Biochemist: The target is an XRE family transcriptional regulator from Bacillota: MRLPLHLKWSGPREYDLDDPADRRRVYEIVLREGRSEDVRTYIDPGQLLTMWKELVLPANVRAAWRDYFVLKRGIDPEAPRGGV

The starting design is a 94-residue minibinder: QSVREAMRHSRRVLRAMLRADNPRSPRVQRRVLRALRVLRRARRAVPFGSPDYHLLRRQRNLLASPAAFAAGLPDDELEDEDAPEDERRARLLQ

This is the structural model for those sequences.
């Protein structure tokens, strides 16, 4: 797939979403720079949860999406596996 | 002060929208739109391209993105009114 110019204006914009590394990079770009339509187009919440701990995101980006999962979905993606 | 306040206000409104039974109600939409204008005002008060400028720009998109994703808010009401001017200013700073 090819990202639009407003999301990435330098370097390669073509990605293979079947490649886990490319999928993470697309998610990082869209979550960081994307508008509402970009999020609806490219982000699946289930996939975001499965890759959450591997994503490198600015703190405010990470906090806003954590609020979404906790308050709307009842899931804390930061919760440690196995408890306390 | 106004950057920190705008960021805190934005997160407060986002959380309120996420808790709302009807996030598409005019009351919730007005709160979201007002928070977007507070972020816009703060962004215009800092140097273009500065770290605070980008923090506020990204926060504006974050307020819009989870809200639209969770609540189905219309894209046209969440449009960044400053995008054309920011593009012009970026060209002037090359």

How does it sit?

Structural biologist: Binder helix 1 lies along target Asn60, Ala64, Asp67 and Leu71. Helix 3 runs from target Arg32 and Glu33 to a hydrophobic patch around Val39, Trp65 and Tyr68. Structures and effects alike are computed, by comparing predicted interfaces, rather than measured.

Biochemist: What about arginine in place of binder Glu87, which has no steady contact in helix 4?

Structural biologist: Predicted affinity decreases. The arginine reaches target His6 while binder Ser65 leaves target Val39, but the contacts offer no clear cause.

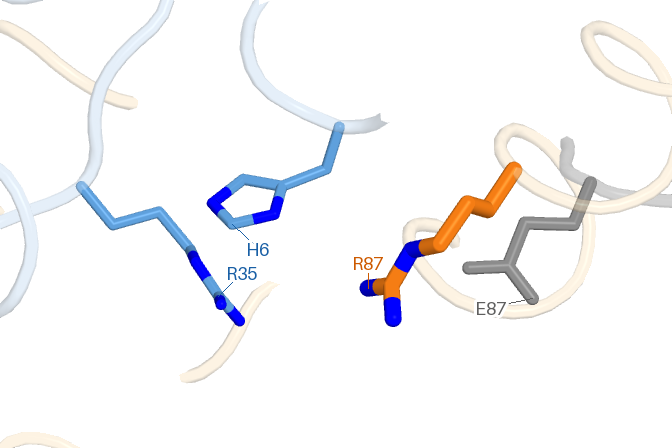
Arginine in place of Glu87 near target His6 and Arg35, with the old binder laid onto the new pose, the old side chain gray, the new orange and target residues blue. Each close-up shows one of several predicted models, with close polar atoms joined by dashes; the text counts only contacts that most of the models share.

Biochemist: And serine in place of both Leu62, against target Asn60, Val61 and Ala64, and Ala68, which grazes target Ser36 and Arg40?

Structural biologist: This mutant comes out ahead in the prediction and becomes the working design. Ser62 only brushes the target, and Ser68 hydrogen-bonds to target Arg40. Reduced crowding or the new bond could be responsible.

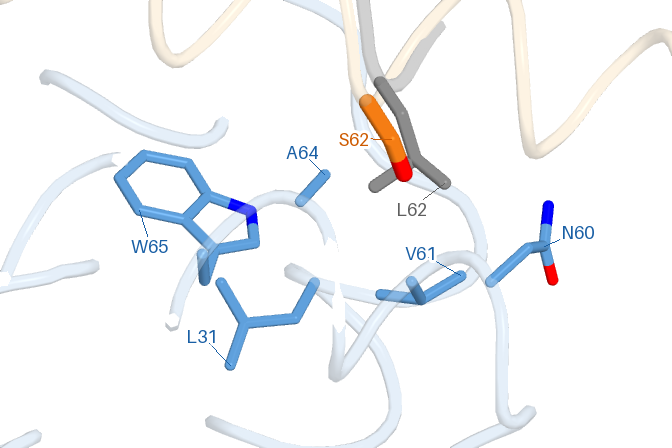
Serine in place of Leu62, with target Asn60, Val61 and Ala64.

Biochemist: Binder Arg58 pairs with target Glu33 but lies against Arg32. What does tyrosine do there?

Structural biologist: The predicted effect is positive, so it carries forward. Tyr58 hydrogen-bonds to Glu33 and rests against target Arg32, Pro58 and Val61. It probably relieves charge repulsion while covering more surface.

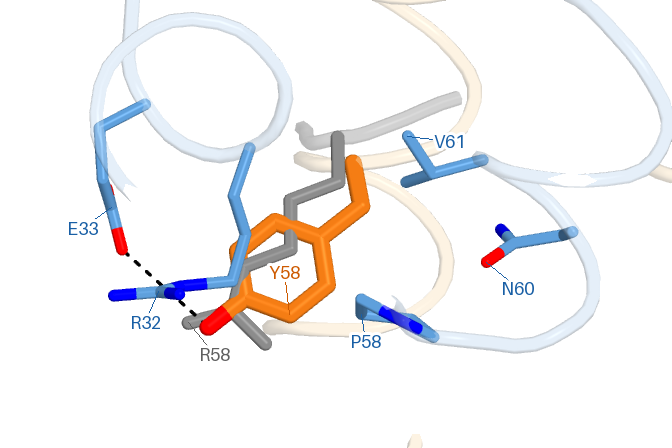
Tyrosine in place of Arg58, with target Arg32, Glu33, Pro58 and Val61.

Biochemist: What of lysine in place of Arg57, another partner of target Glu33, with histidine in place of Arg91, which lacks steady contacts?

Structural biologist: Predicted affinity holds level, so the working design stays. Lysine keeps the salt bridge, suggesting either positive side chain serves, and His91 finds no partner.

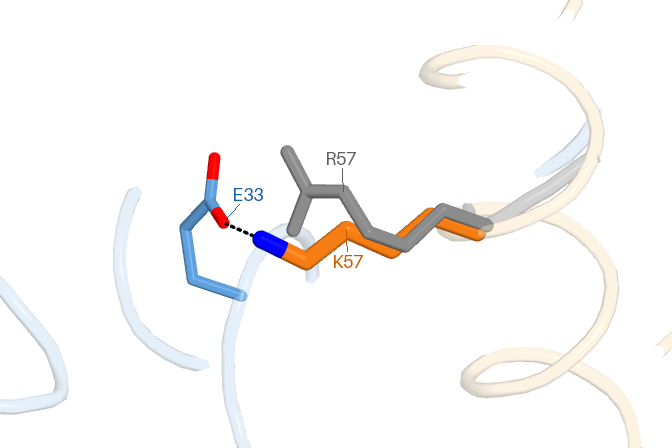
Lysine in place of Arg57, with target Glu33.

Biochemist: Alanine in place of Leu18, which nestles among target Asp67, Tyr68, Leu71 and Lys72?

Structural biologist: It falls behind in the prediction and is dropped. Alanine reaches only Leu71 and Lys72, so leucine's longer hydrophobic side chain likely fills useful space.

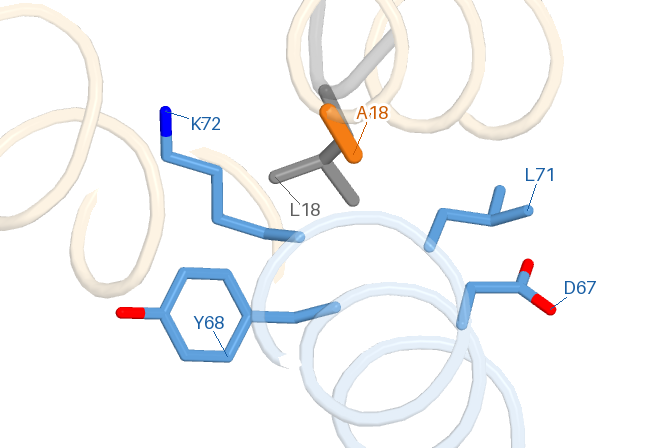
Alanine in place of Leu18, with target Asp67, Tyr68, Leu71 and Lys72.

Biochemist: Suppose aspartate goes in place of both Tyr58, by target Arg32, Glu33, Pro58 and Val61, and Ser68, bonded to target Arg40.

Structural biologist: The predicted effect is negative, and neither is kept. Asp58 and Asp68 form salt bridges with Arg32 and Arg40 respectively, but the Pro58 and Glu33 contacts vanish. Exposed charge pairs may not repay the water they displace, though neither substitution is isolated.

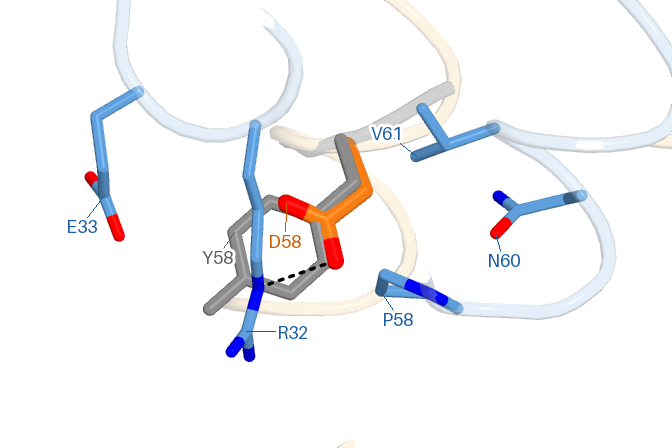
Aspartate in place of Tyr58, with target Arg32, Glu33, Pro58 and Val61.

Biochemist: How about asparagine in place of Ser65, touching target Val39 and Trp65, with isoleucine in place of Pro66, also against Trp65?

Structural biologist: Predicted affinity increases, making this the working design. Asn65 hydrogen-bonds to target Ser36 and the backbone of Gly34 and Ser36. Ile66 spreads across target Ala64, Trp65 and Tyr68. Either the polar fit or the added hydrophobic cover could explain it.

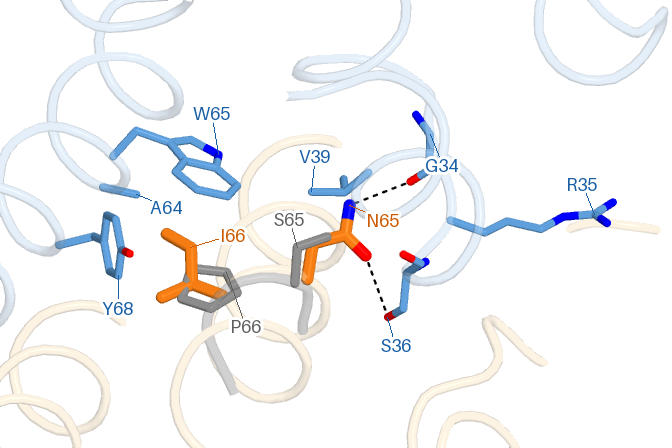
Asparagine in place of Ser65 and isoleucine in place of Pro66, with target Gly34, Ser36, Ala64, Trp65 and Tyr68.

Biochemist: And aspartate in place of Tyr58 again, now with glycine in place of Phe69, which covers target Val39, Pro45, Trp65 and Tyr68?

Structural biologist: The prediction shows a tie, so neither is adopted. Asp58 again pairs with target Arg32, and Gly69 has no steady contact. The contacts don't explain why losing both rings is tolerated.

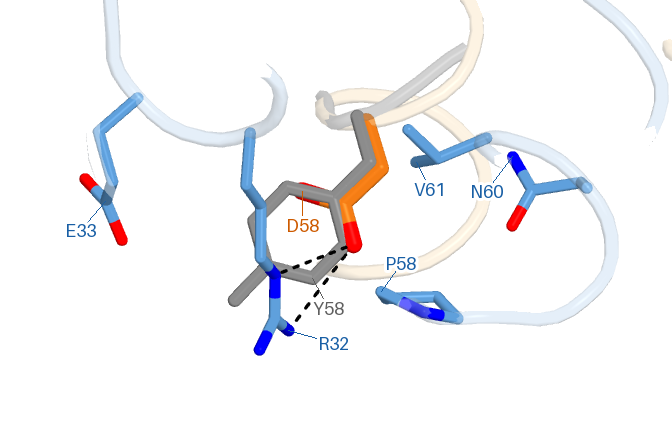
Aspartate in place of Tyr58, with target Arg32, Glu33 and Val61.

Biochemist: Methionine in place of Ile66, which spans target Ala64, Trp65 and Tyr68?

Structural biologist: Predicted affinity decreases, so isoleucine stays. Methionine keeps the aromatic contacts but loses Ala64. A compact, branched side chain probably fits better than a long, flexible one.

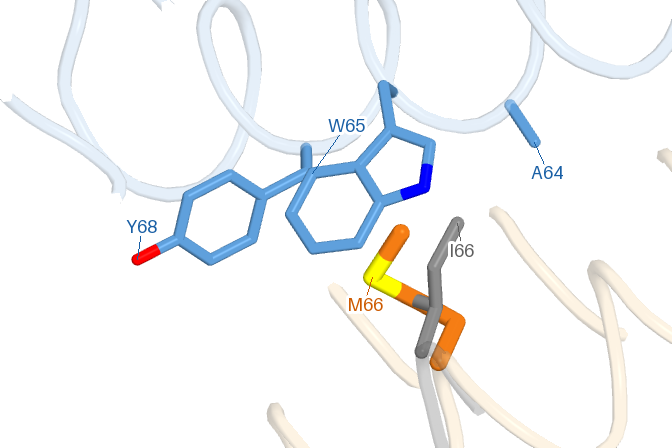
Methionine in place of Ile66, with target Ala64, Trp65 and Tyr68.

Biochemist: Binder Glu87 now touches target Trp9 and pairs with Arg35. What if arginine replaces it, with glutamate in place of Pro84, which has no steady partner?

Structural biologist: The predicted effect is neutral, and both are set aside. Glu84 makes no lasting contact, and Arg87 sits near the like-charged Arg35. That salt bridge may matter little.

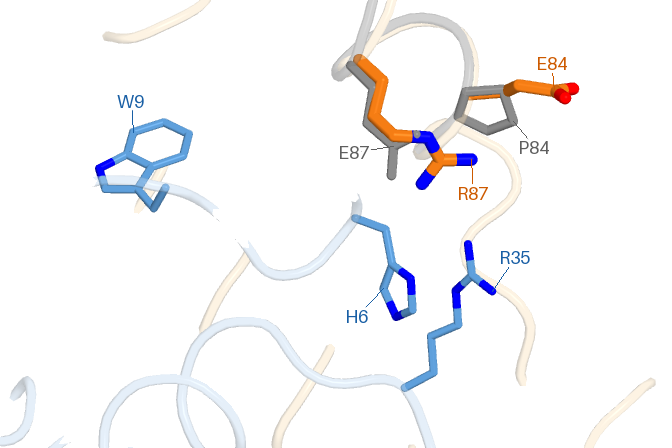
Arginine in place of Glu87 and glutamate in place of Pro84, with target Trp9 and Arg35.

Biochemist: What about glutamine in place of that same Glu87, plus isoleucine in place of Arg19, which leans on target Leu71?

Structural biologist: They come out even in the prediction and aren't retained. Ile19 still meets Leu71, while Gln87 touches target His6 and Trp9. Neither charge appears essential.

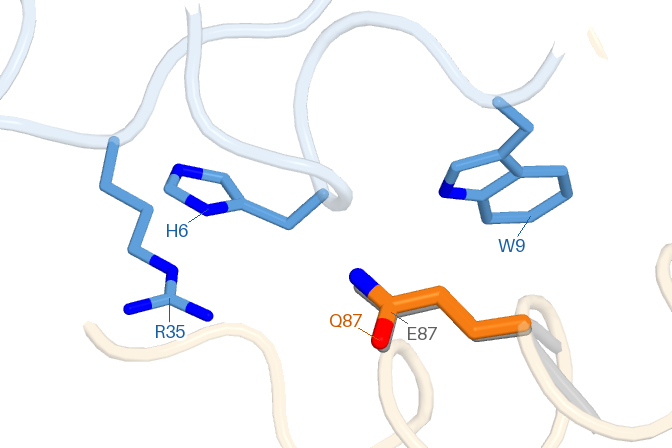
Glutamine in place of Glu87, with target His6, Trp9 and Arg35.

Biochemist: Tryptophan in place of Phe69, on the hydrophobic patch, with isoleucine in place of Leu78, a loop residue skimming target Ser36?

Structural biologist: Predicted affinity is essentially unchanged, as is the working design. Both newcomers meet the same target residues as before, so the bigger ring apparently adds little.

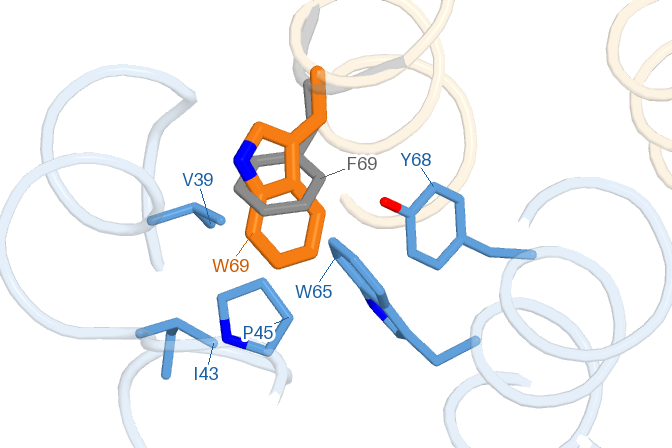
Tryptophan in place of Phe69, with target Val39, Pro45, Trp65 and Tyr68.

Biochemist: And tyrosine in place of His9, which has no steady contact, with leucine in place of Ser62, which brushes target Leu31, Val61, Ala64 and Trp65?

Structural biologist: This mutant comes out far behind in the prediction and is discarded. Tyr9 finds no partner, and Leu62 presses against Val61 and Ala64. Binder Met7 loses target Asn60, and binder Arg11 loses its salt bridge to Asp67. Leucine may wedge helix 1 out of position, which fits the earlier gain with serine, but position 62 never changes alone.

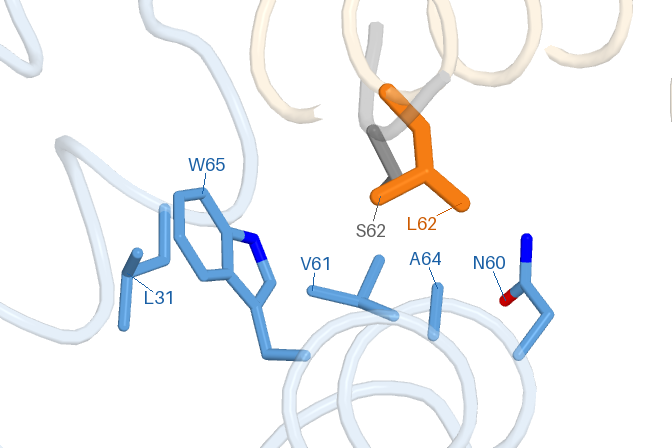
Leucine in place of Ser62, with target Leu31, Val61, Ala64 and Trp65.

Biochemist: What does arginine alone do in place of Glu87, given its contacts with target Trp9 and Arg35?

Structural biologist: Predicted affinity hardly moves, and glutamate stays. Arg87 has no steady contact, so those interactions seem dispensable. This substitution's predicted cost in the starting design apparently depends on context.

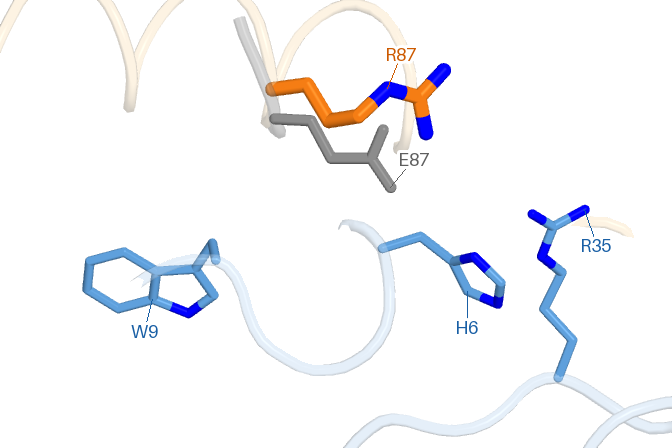
Arginine in place of Glu87, with target His6, Trp9 and Arg35.

Biochemist: Leucine in place of Arg15, which touches target Leu71 and forms a salt bridge with Asp67?

Structural biologist: The predicted effect is negligible, so it isn't taken up. Leucine touches only Asp67. Binder Arg11 still pairs with that aspartate, perhaps making Arg15's charge redundant.

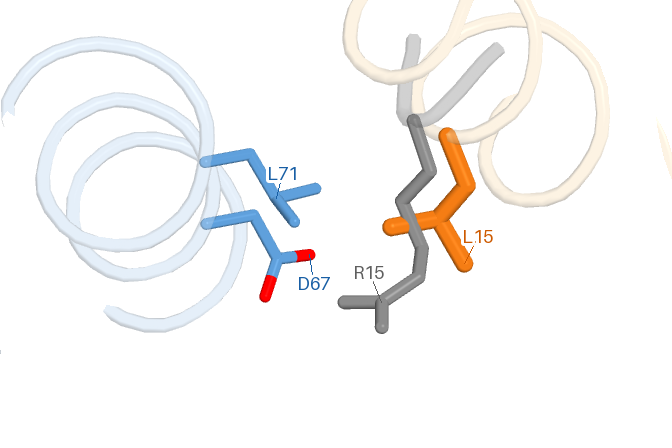
Leucine in place of Arg15, with target Asp67 and Leu71.

Biochemist: And tyrosine in place of Glu87, beside target Trp9 and Arg35?

Structural biologist: It draws level in the prediction, leaving the working design as it is. The ring meets target Leu5 instead, again suggesting a permissive position.

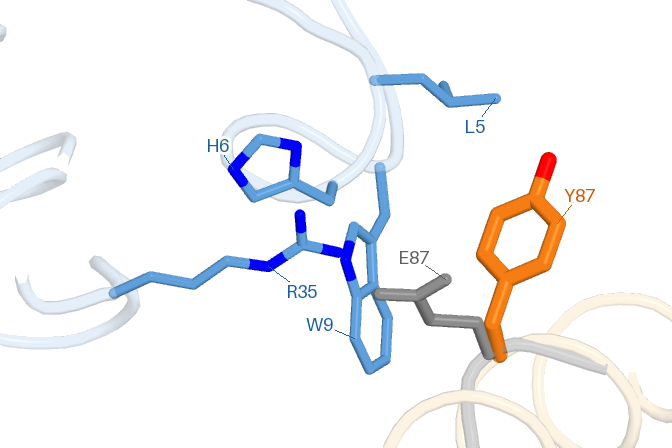
Tyrosine in place of Glu87, with target Leu5, Trp9 and Arg35.

Biochemist: Which design is best overall?

Structural biologist: The one carrying Tyr58, Ser62, Asn65, Ile66 and Ser68, which comes out far ahead of the start in the prediction, with a confidently modelled interface: QSVREAMRHSRRVLRAMLRADNPRSPRVQRRVLRALRVLRRARRAVPFGSPDYHLLRYQRNSLANIASFAAGLPDDELEDEDAPEDERRARLLQ

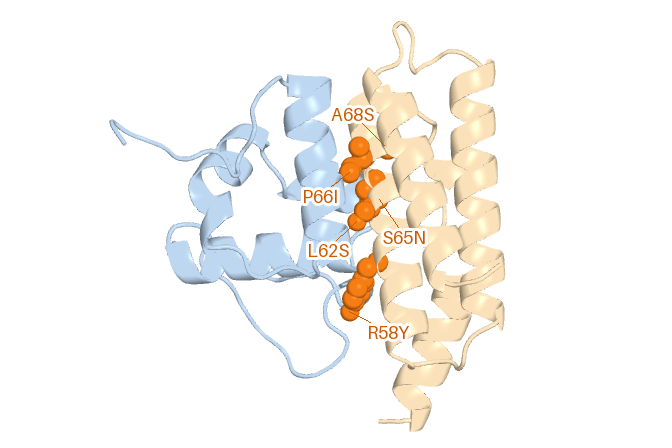
The final complex, with the target pale blue, the binder pale orange and side chains that differ from the start as orange spheres.

Biochemist: So what does this target want from a binder?

Structural biologist: The predictions favor an interface carried by helices 1 and 3. Single substitutions support leucine at binder position 18 beside target Tyr68 and Leu71, tyrosine over arginine at 58 beside target Arg32, and isoleucine over methionine at 66 against target Ala64 and Trp65. Paired substitutions suggest a small residue at 62, asparagine at 65 to bond with the target's Gly34–Ser36 stretch, and serine at 68 facing target Arg40.

Binder positions 15, 19 and 87 look tolerant in the improved design, and the ring at 69 has no demonstrated benefit despite its contacts. The predictions argue against trimming Leu18, putting bulk at 62, placing positive charge at 58, or assuming that more salt bridges mean a better binder.